# Antibody substitutions against an integrase DNA-binding domain-containing protein

Our target is an integrase DNA-binding domain-containing protein from Pseudomonadota.

Target: MPPNAPENSSMPLTDTACKTAKPREDGKPLRLSDEKGMYLEVMPNGSKYWRLKYRFNDKEKRLALGVYPETTLKEARQKRDDARRRLANGEDPSEQRKLE

Starting antibody Fv, numbered sequentially along each chain: VH: QVQLVQSGAEVKKPGASVKVSCKASGYTSTDNQVSWVRQAPGQGIEWMGWILPYEDDSNYAQKVQGRVTMTTDRSTSTAYMDLRSLRSDDTAVYYCARLELGKKKKNGKLYNKEVWGQGTTVTVSS VL: DVVMTQSPLSLPVTLGQPASISCRSSQSLVDSNGTNYLNWFQQRPGQSPRRLIYKASNRASGVPDRFSGSGSGTDFTLKISRVEAEDVGFYYCMQTFSLRSTFGGGTKVEIK

Predicted complex (target, then binder):
Amino acid sequence: MPPNAPENSSMPLTDTACKTAKPREDGKPLRLSDEKGMYLEVMPNGSKYWRLKYRFNDKEKRLALGVYPETTLKEARQKRDDARRRLANGEDPSEQRKLE
Amino acid sequence: QVQLVQSGAEVKKPGASVKVSCKASGYTSTDNQVSWVRQAPGQGIEWMGWILPYEDDSNYAQKVQGRVTMTTDRSTSTAYMDLRSLRSDDTAVYYCARLELGKKKKNGKLYNKEVWGQGTTVTVSS
Amino acid sequence: DVVMTQSPLSLPVTLGQPASISCRSSQSLVDSNGTNYLNWFQQRPGQSPRRLIYKASNRASGVPDRFSGSGSGTDFTLKISRVEAEDVGFYYCMQTFSLRSTFGGGTKVEIK
Repeated sequence: MPPNAPENSSMPLTDTACKTAKPREDGKPLRLSDEKGMYLEVMPNGSKYWRLKYRFNDKEKRLALGVYPETTLKEARQKRDDARRRLANGEDPSEQRKLE
Repeated sequence: QVQLVQSGAEVKKPGASVKVSCKASGYTSTDNQVSWVRQAPGQGIEWMGWILPYEDDSNYAQKVQGRVTMTTDRSTSTAYMDLRSLRSDDTAVYYCARLELGKKKKNGKLYNKEVWGQGTTVTVSS
Repeated sequence: DVVMTQSPLSLPVTLGQPASISCRSSQSLVDSNGTNYLNWFQQRPGQSPRRLIYKASNRASGVPDRFSGSGSGTDFTLKISRVEAEDVGFYYCMQTFSLRSTFGGGTKVEIK
């Protein structure tokens, strides 16, 4: 579940929302939901990380998708969708691929 | 060992709806993808959709988009497929399946394996 | 949706001889890492389908060595090196590259 679900229907993040997001005043990470389990995590020091929350084999897991702004919203969404394809095919997107 | 047990056969009139259930027993993970396919008499297999463990993670075949809803109930380890506005060409055997391939455990055995429900015959006739 | 085209539709074979089934997709099924998301399923008469091949060329657990898959991108082949009586049935390719998967139309394998 997104950690900071919108109050009446999910609107995807915008570049402006990502750029202007500020840390919580209480020193805890702020989590801004996009879609399909992806969110931007704004740390107390101002660093912004793309995360994908998912479940695999009865465990909740998180995948790092990159660091804002070096990884853009568009690039993060592409990495999310690649991870979701792997998950749909029974792979854990957090695991390194091996030569087959 | 996981088994998928589906609800019983249904006879419906055109325009009605049907909701097929698929309960996982034995091993009861709700985090696995559940796929739904159907096979009309004498015909090939048709993929209807699948549902992944996250919100907004259902995906439906274009042919049934708008008429089908797939859901899960984690507390009962049950998946559901609700098909609305039934037509005679919806007559088929409906299967749920776990088609994901697990990764090998430390001992080399796979975590998950392919499992199919027994099928649910849905007949749509006037 | 991605269209999957199989050929032939019917494949009569002689026991002990090879068989080959073709599958072509309307879009590439390979990802940036070189993985092809193409599967082959077998359905014996009166049975549920079962996976034979995943990721174009990997045999699923318990599938005999006589089954092999090959191909990349849009063109894929399932081969049976020596057909046995138990191989009678229908064979389907299935793409899982798109989150909206599709099956091919199927190929009936029968002993002549």

Every structure and binding effect here is a model prediction, and experiments might tell a different story.

## L:D31S and L:Y37T

With L:D31S and L:Y37T in CDR-L1, predicted binding is essentially unchanged, so the starting design remains the current lead. (H: and L: mark the heavy and light chains; unprefixed residues are the target's.) L:Ser31 only grazes Arg85, and L:Thr37 gives up the tyrosine's packing against Arg85 and Asn89. The pose shifts and L:Thr96 trades hydrogen bonding to Asn89 for packing, while a new hydrogen bond from H:Glu55 to the Arg55 backbone may compensate.

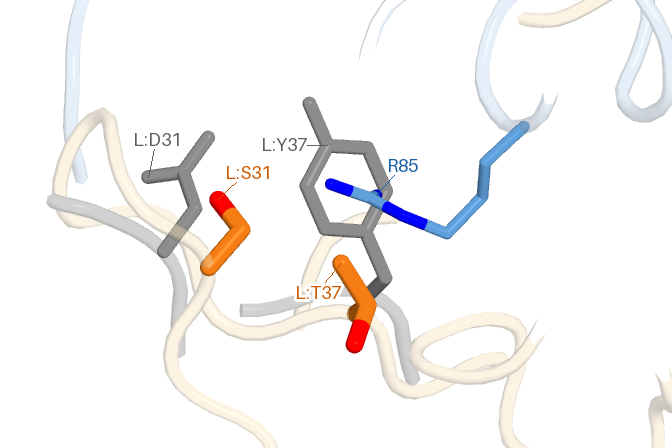
L:Y37T and L:D31S near Arg85, with the old binder overlaid on the new pose, old side chains gray, new ones orange and target residues blue. Here and below, any dashes link polar atoms that lie close in one sampled model; only those that persist from model to model count as bonds in the text.

## H:Y54F and L:Y37G

Pairing H:Y54F with L:Y37G leaves the modelled interface about level, and we keep neither. In CDR-H2, H:Tyr54 lies against the strand residues Lys53, Tyr54 and Arg55; phenylalanine retains only Arg55. L:Gly37 has no side chain to pack with. As the antibody repositions, H:Glu55 reaches Arg55 and Leu87, and L:Ser32 hydrogen-bonds to Asp82, perhaps balancing the losses.

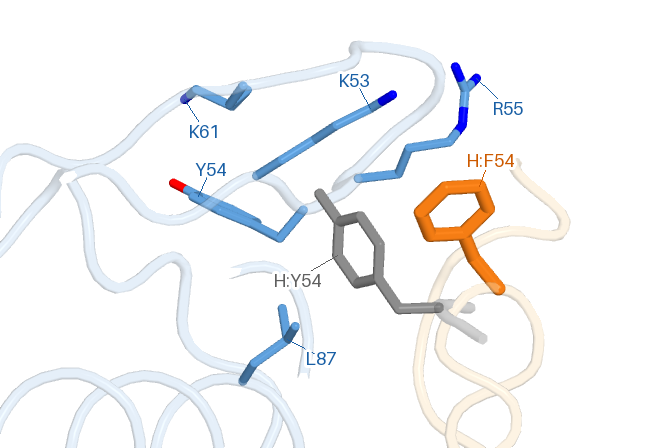
H:Y54F with Lys53, Tyr54, Arg55, Lys61 and Leu87.

## L:F97Y

L:F97Y, in CDR-L3, makes no appreciable difference to predicted binding and is set aside. Either ring packs against Arg85 on the target's helix, and the backbone hydrogen bond to that residue persists. The added hydroxyl finds no partner on the target.

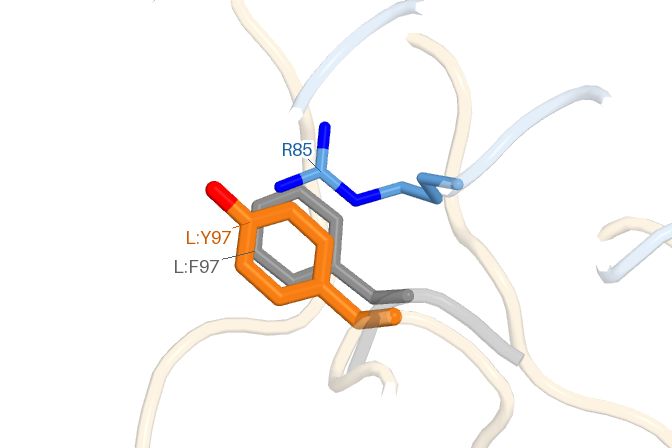
L:F97Y beside Arg85.

## H:E100L and L:D31S

The candidate carrying H:E100L and L:D31S is predicted to bind about as well as the current lead, which stays. In CDR-H3, leucine rests against Gly90, which glutamate only brushed, while L:Ser31 again just skims Arg85. Removing these acids and adding a little packing brings no net gain.

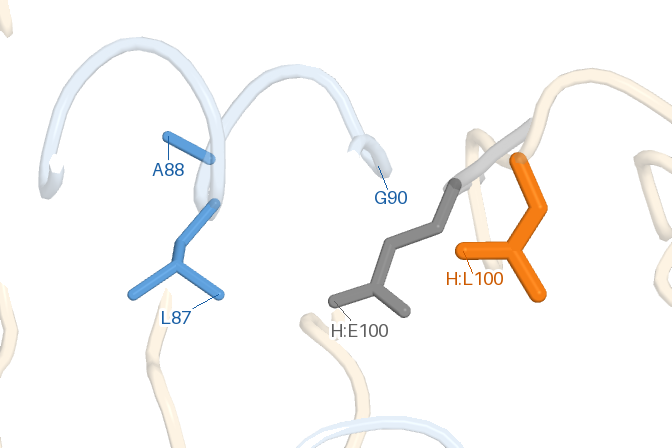
H:E100L with Leu87, Ala88 and Gly90.

## H:D31N and H:Y54F

H:D31N together with H:Y54F is predicted to strengthen binding, and this candidate becomes the current lead. In CDR-H1, H:Asp31 forms a salt bridge with Arg55 and a hydrogen bond to the Asp58 backbone, but also sits close to Asp58's negative charge. Neutral asparagine may relieve that repulsion.

Yet in the shifted pose H:Asn31 holds no lasting contact, and H:Phe54 only grazes Arg55. The contacts don't fully explain the gain, and we can't credit either substitution alone.

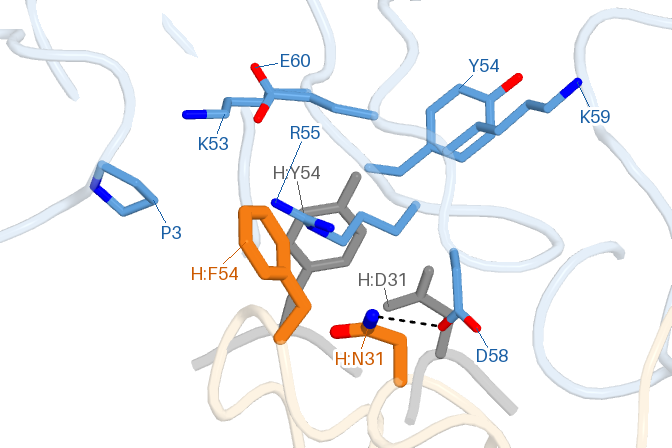
H:Y54F and H:D31N with nearby target residues, including Lys53, Tyr54, Arg55 and Asp58.

## H:F54D

With H:F54D, the modelled interface deteriorates, so phenylalanine stays. The pose moves, and aspartate packs against Arg55 but lands near Asp58. Losing the ring and bringing like charges together could both contribute.

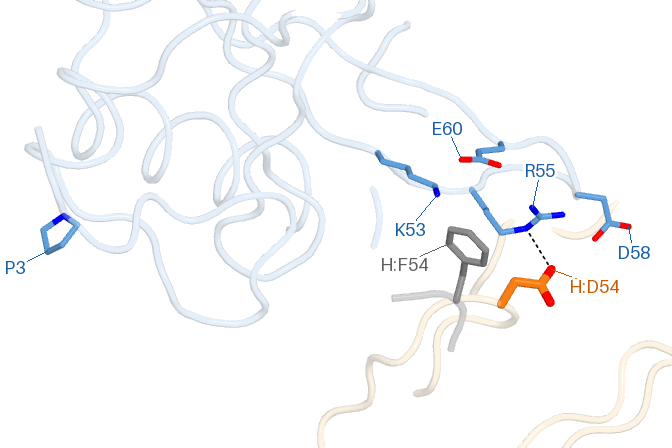
H:F54D with Pro3, Lys53, Arg55, Asp58 and Glu60.

## H:W50D and L:Y37R

Combining H:W50D and L:Y37R is predicted to weaken binding drastically, and we discard both. In the current lead, H:Trp50 of CDR-H2 covers Ala88, and L:Tyr37 lies against Arg85 and Asn89. Charged groups plausibly suit this packing poorly, but the candidate has no reliable placement on the target, so we can't read new contacts or divide the blame.

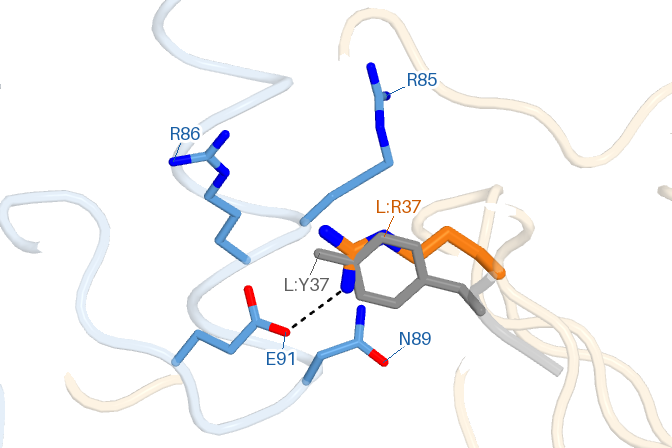
L:Y37R with Arg85, Arg86, Asn89 and Glu91.

## H:F54W and H:D57S

For H:F54W with H:D57S, both in CDR-H2, predicted binding holds steady and the current lead stands. Tryptophan packs against Arg55 and Asp58, and its backbone hydrogen-bonds to Arg55. Serine forfeits H:Asp57's salt bridge to Arg84, but the pose adjusts and H:Glu55 takes over that pairing. Another acid can apparently serve this arginine.

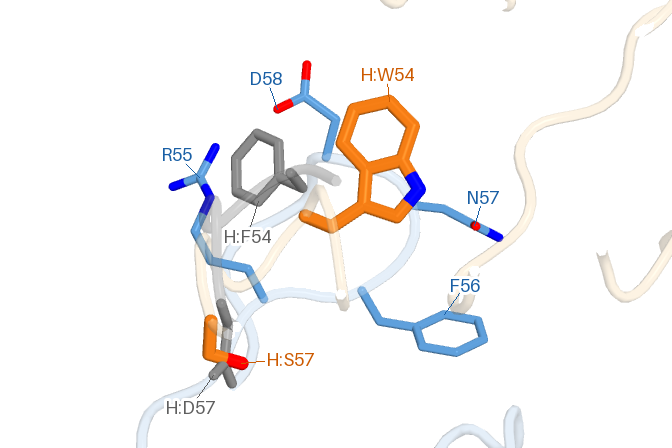
H:F54W and H:D57S near Arg55, Phe56, Asn57 and Asp58, with the old binder overlaid on the new pose.

## H:L101M

The H:L101M candidate is predicted to bind more weakly and is dropped. This CDR-H3 leucine lightly touches Gly90, whereas methionine makes no consistent contact. The branched side chain may fit better, though so faint a contact explains little.

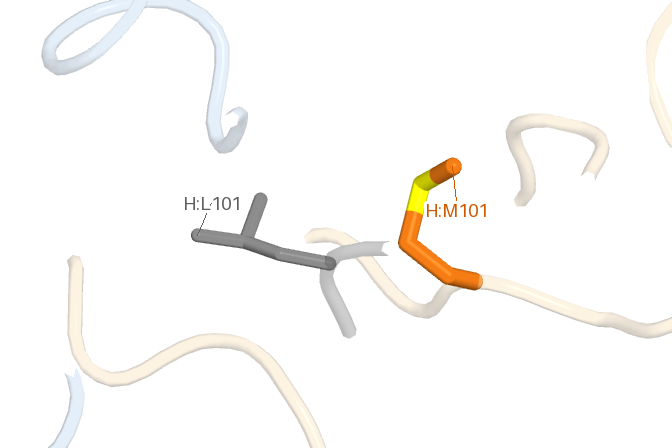
H:L101M, with the old binder overlaid on the new pose and no target residue near enough to draw.

## H:F54R

H:F54R is predicted to weaken binding, so we again retain phenylalanine. Arginine packs against Arg55 and even forms a salt bridge with Asp58. But now either charge has fared worse here, while tyrosine and tryptophan appear in candidates that hold their own. I infer that this site prefers an uncharged aromatic ring.

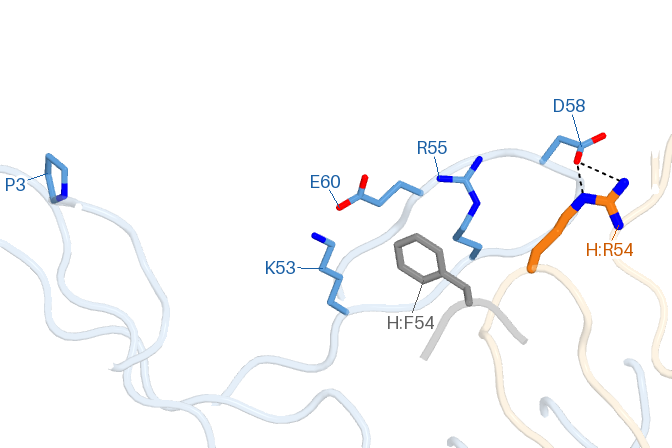
H:F54R with Pro3, Lys53, Arg55, Asp58 and Glu60.

## H:L110S

With H:L110S, the modelled interface improves, and we carry it forward in the current lead alongside H:D31N and H:Y54F. Neither leucine nor serine keeps a contact with the target, so direct interactions don't explain this. A small polar residue might let the long CDR-H3 loop settle differently, but that is conjecture.

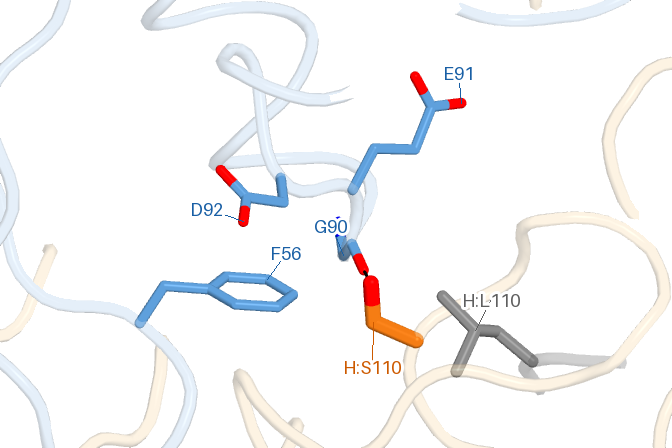
H:L110S with Phe56, Gly90, Glu91 and Asp92, the old binder overlaid on the new pose.

## L:Y37F

After L:Y37F, the antibody is predicted to bind more weakly, and tyrosine stays. Phenylalanine preserves the packing against Arg85 and Asn89 but loses the hydrogen bonds that L:Tyr37 now makes to Glu91 and Arg97. A new salt bridge from L:Asp31 to Arg86 doesn't make up for it. The starting design lacks those hydrogen bonds, which may be why it tolerates the pairs containing threonine or glycine here.

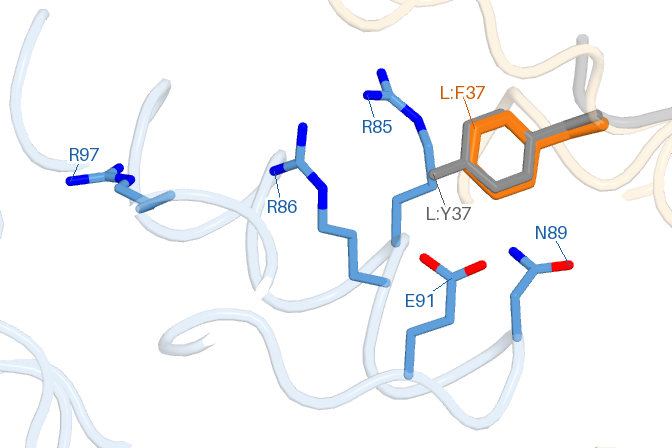
L:Y37F with Arg85, Arg86, Asn89, Glu91 and Arg97.

## H:S29L

H:S29L makes the modelled interface deteriorate sharply, and we leave it behind. This CDR-H1 serine hydrogen-bonds to Asp58, which a leucine side chain cannot do. The pose shifts, pulling H:Phe54 off Tyr54 and breaking H:Asp57's salt bridge to Lys36. The small hydroxyl seems to help position the heavy chain.

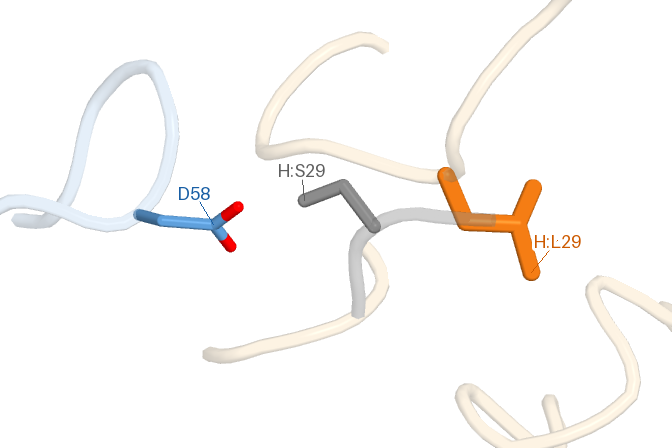
H:S29L beside Asp58.

## L:L99F

Putting L:L99F into CDR-L3 is predicted to weaken binding, so we keep leucine. Both side chains pack against Asp81, Arg84 and Arg85 on the helix. Elsewhere, H:Leu52 slides from Leu87 to Ala88, and L:Tyr37 loses its hydrogen bond to Glu91. Perhaps the bulkier ring nudges the rest of the interface out of place.

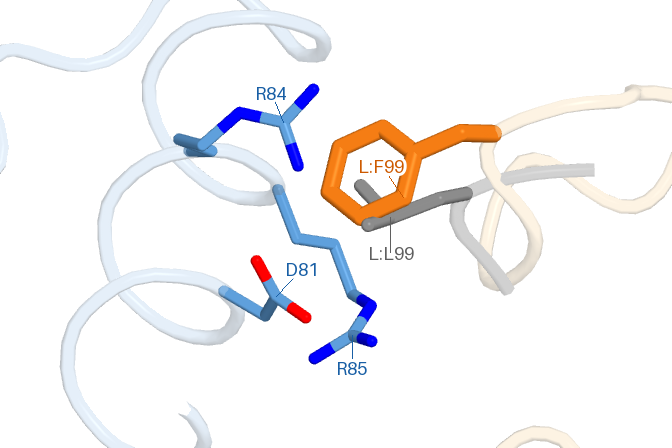
L:L99F with Asp81, Arg84 and Arg85.

## H:K103N

The candidate with H:K103N is predicted to bind far more weakly and goes no further. In the current lead this CDR-H3 lysine has no persistent target contact; asparagine brushes Phe56 and Gly90. The antibody moves, losing H:Leu101's packing on Phe56, H:Phe54's on Tyr54, and H:Asp57's salt bridge to Lys36. The lysine may act indirectly, through loop shape or charge.

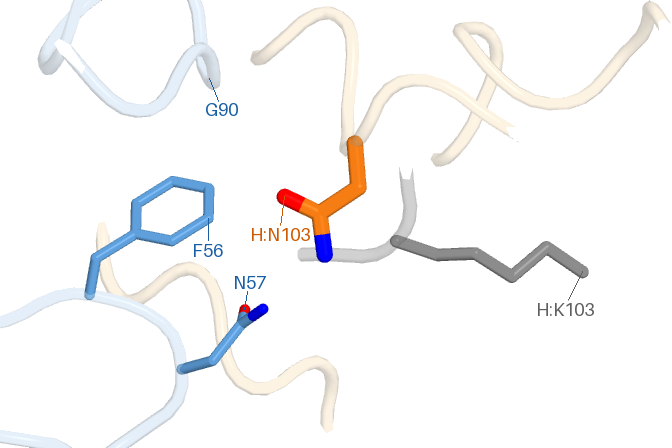
H:K103N with Phe56, Asn57 and Gly90, the old binder overlaid on the new pose.

## H:L52Q and L:T96Q

With H:L52Q and L:T96Q, the modelled interface deteriorates severely, and neither is kept. H:Leu52 in CDR-H2 makes a hydrophobic contact with Leu87, while L:Thr96 in CDR-L3 hydrogen-bonds to Asn89 through backbone and side chain. Glutamine could be too polar for the former and too long for the latter, but the placement is too uncertain to tell.

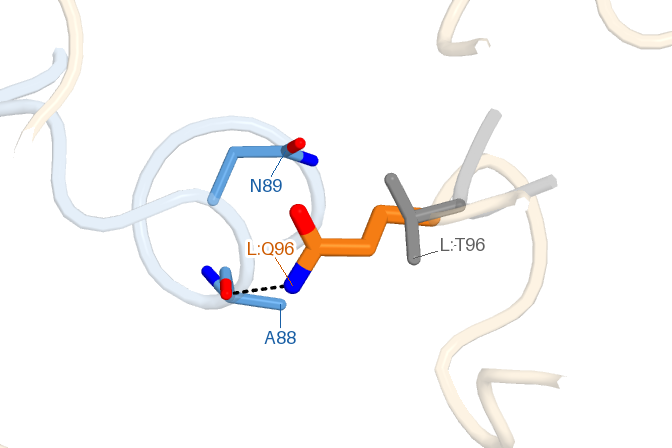
L:T96Q with Ala88 and Asn89.

## The resulting design

The best design carries H:D31N, H:Y54F and H:L110S and is predicted to bind far more tightly than the start.

Its sequence: VH: QVQLVQSGAEVKKPGASVKVSCKASGYTSTNNQVSWVRQAPGQGIEWMGWILPFEDDSNYAQKVQGRVTMTTDRSTSTAYMDLRSLRSDDTAVYYCARLELGKKKKNGKSYNKEVWGQGTTVTVSS VL: DVVMTQSPLSLPVTLGQPASISCRSSQSLVDSNGTNYLNWFQQRPGQSPRRLIYKASNRASGVPDRFSGSGSGTDFTLKISRVEAEDVGFYYCMQTFSLRSTFGGGTKVEIK

In its confidently modelled interface, H:Asn31 now hydrogen-bonds to Arg55 and Asp58, and H:Phe54 packs against Gly37, Lys53, Tyr54 and Arg55.

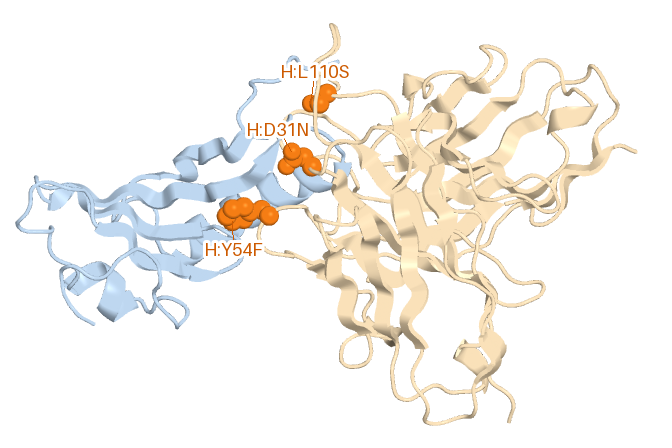
The whole complex, with the target pale blue, the binder pale orange and side chains that differ from the start as orange spheres.

## What this target wants

Around the Lys53–Phe56 strand and neighboring Asp58, the predictions favor neutral side chains: a small hydrogen bonder at H:Ser29, an aromatic at H:Phe54, leucine at H:Leu101 and probably an amide at H:Asn31.

Along the Asp81–Asn89 helix, the favored design packs with H:Trp50, H:Leu52, L:Leu99 and either phenylalanine or tyrosine in place at L:Phe97, while L:Thr96 hydrogen-bonds to Asn89. L:Tyr37 supplies a ring for the helix and a hydroxyl for Glu91 and Arg97. H:Asp57 pairs with Lys36 and Arg84, and L:Lys55 with Glu91, though that last pairing goes untested.

The predictions also favor H:Ser110 and H:Lys103, although neither steadily touches the target. They argue against a charge replacing H:Phe54, a hydrophobic replacement for H:Ser29, extra bulk at L:Leu99, and removing the hydroxyl of L:Tyr37.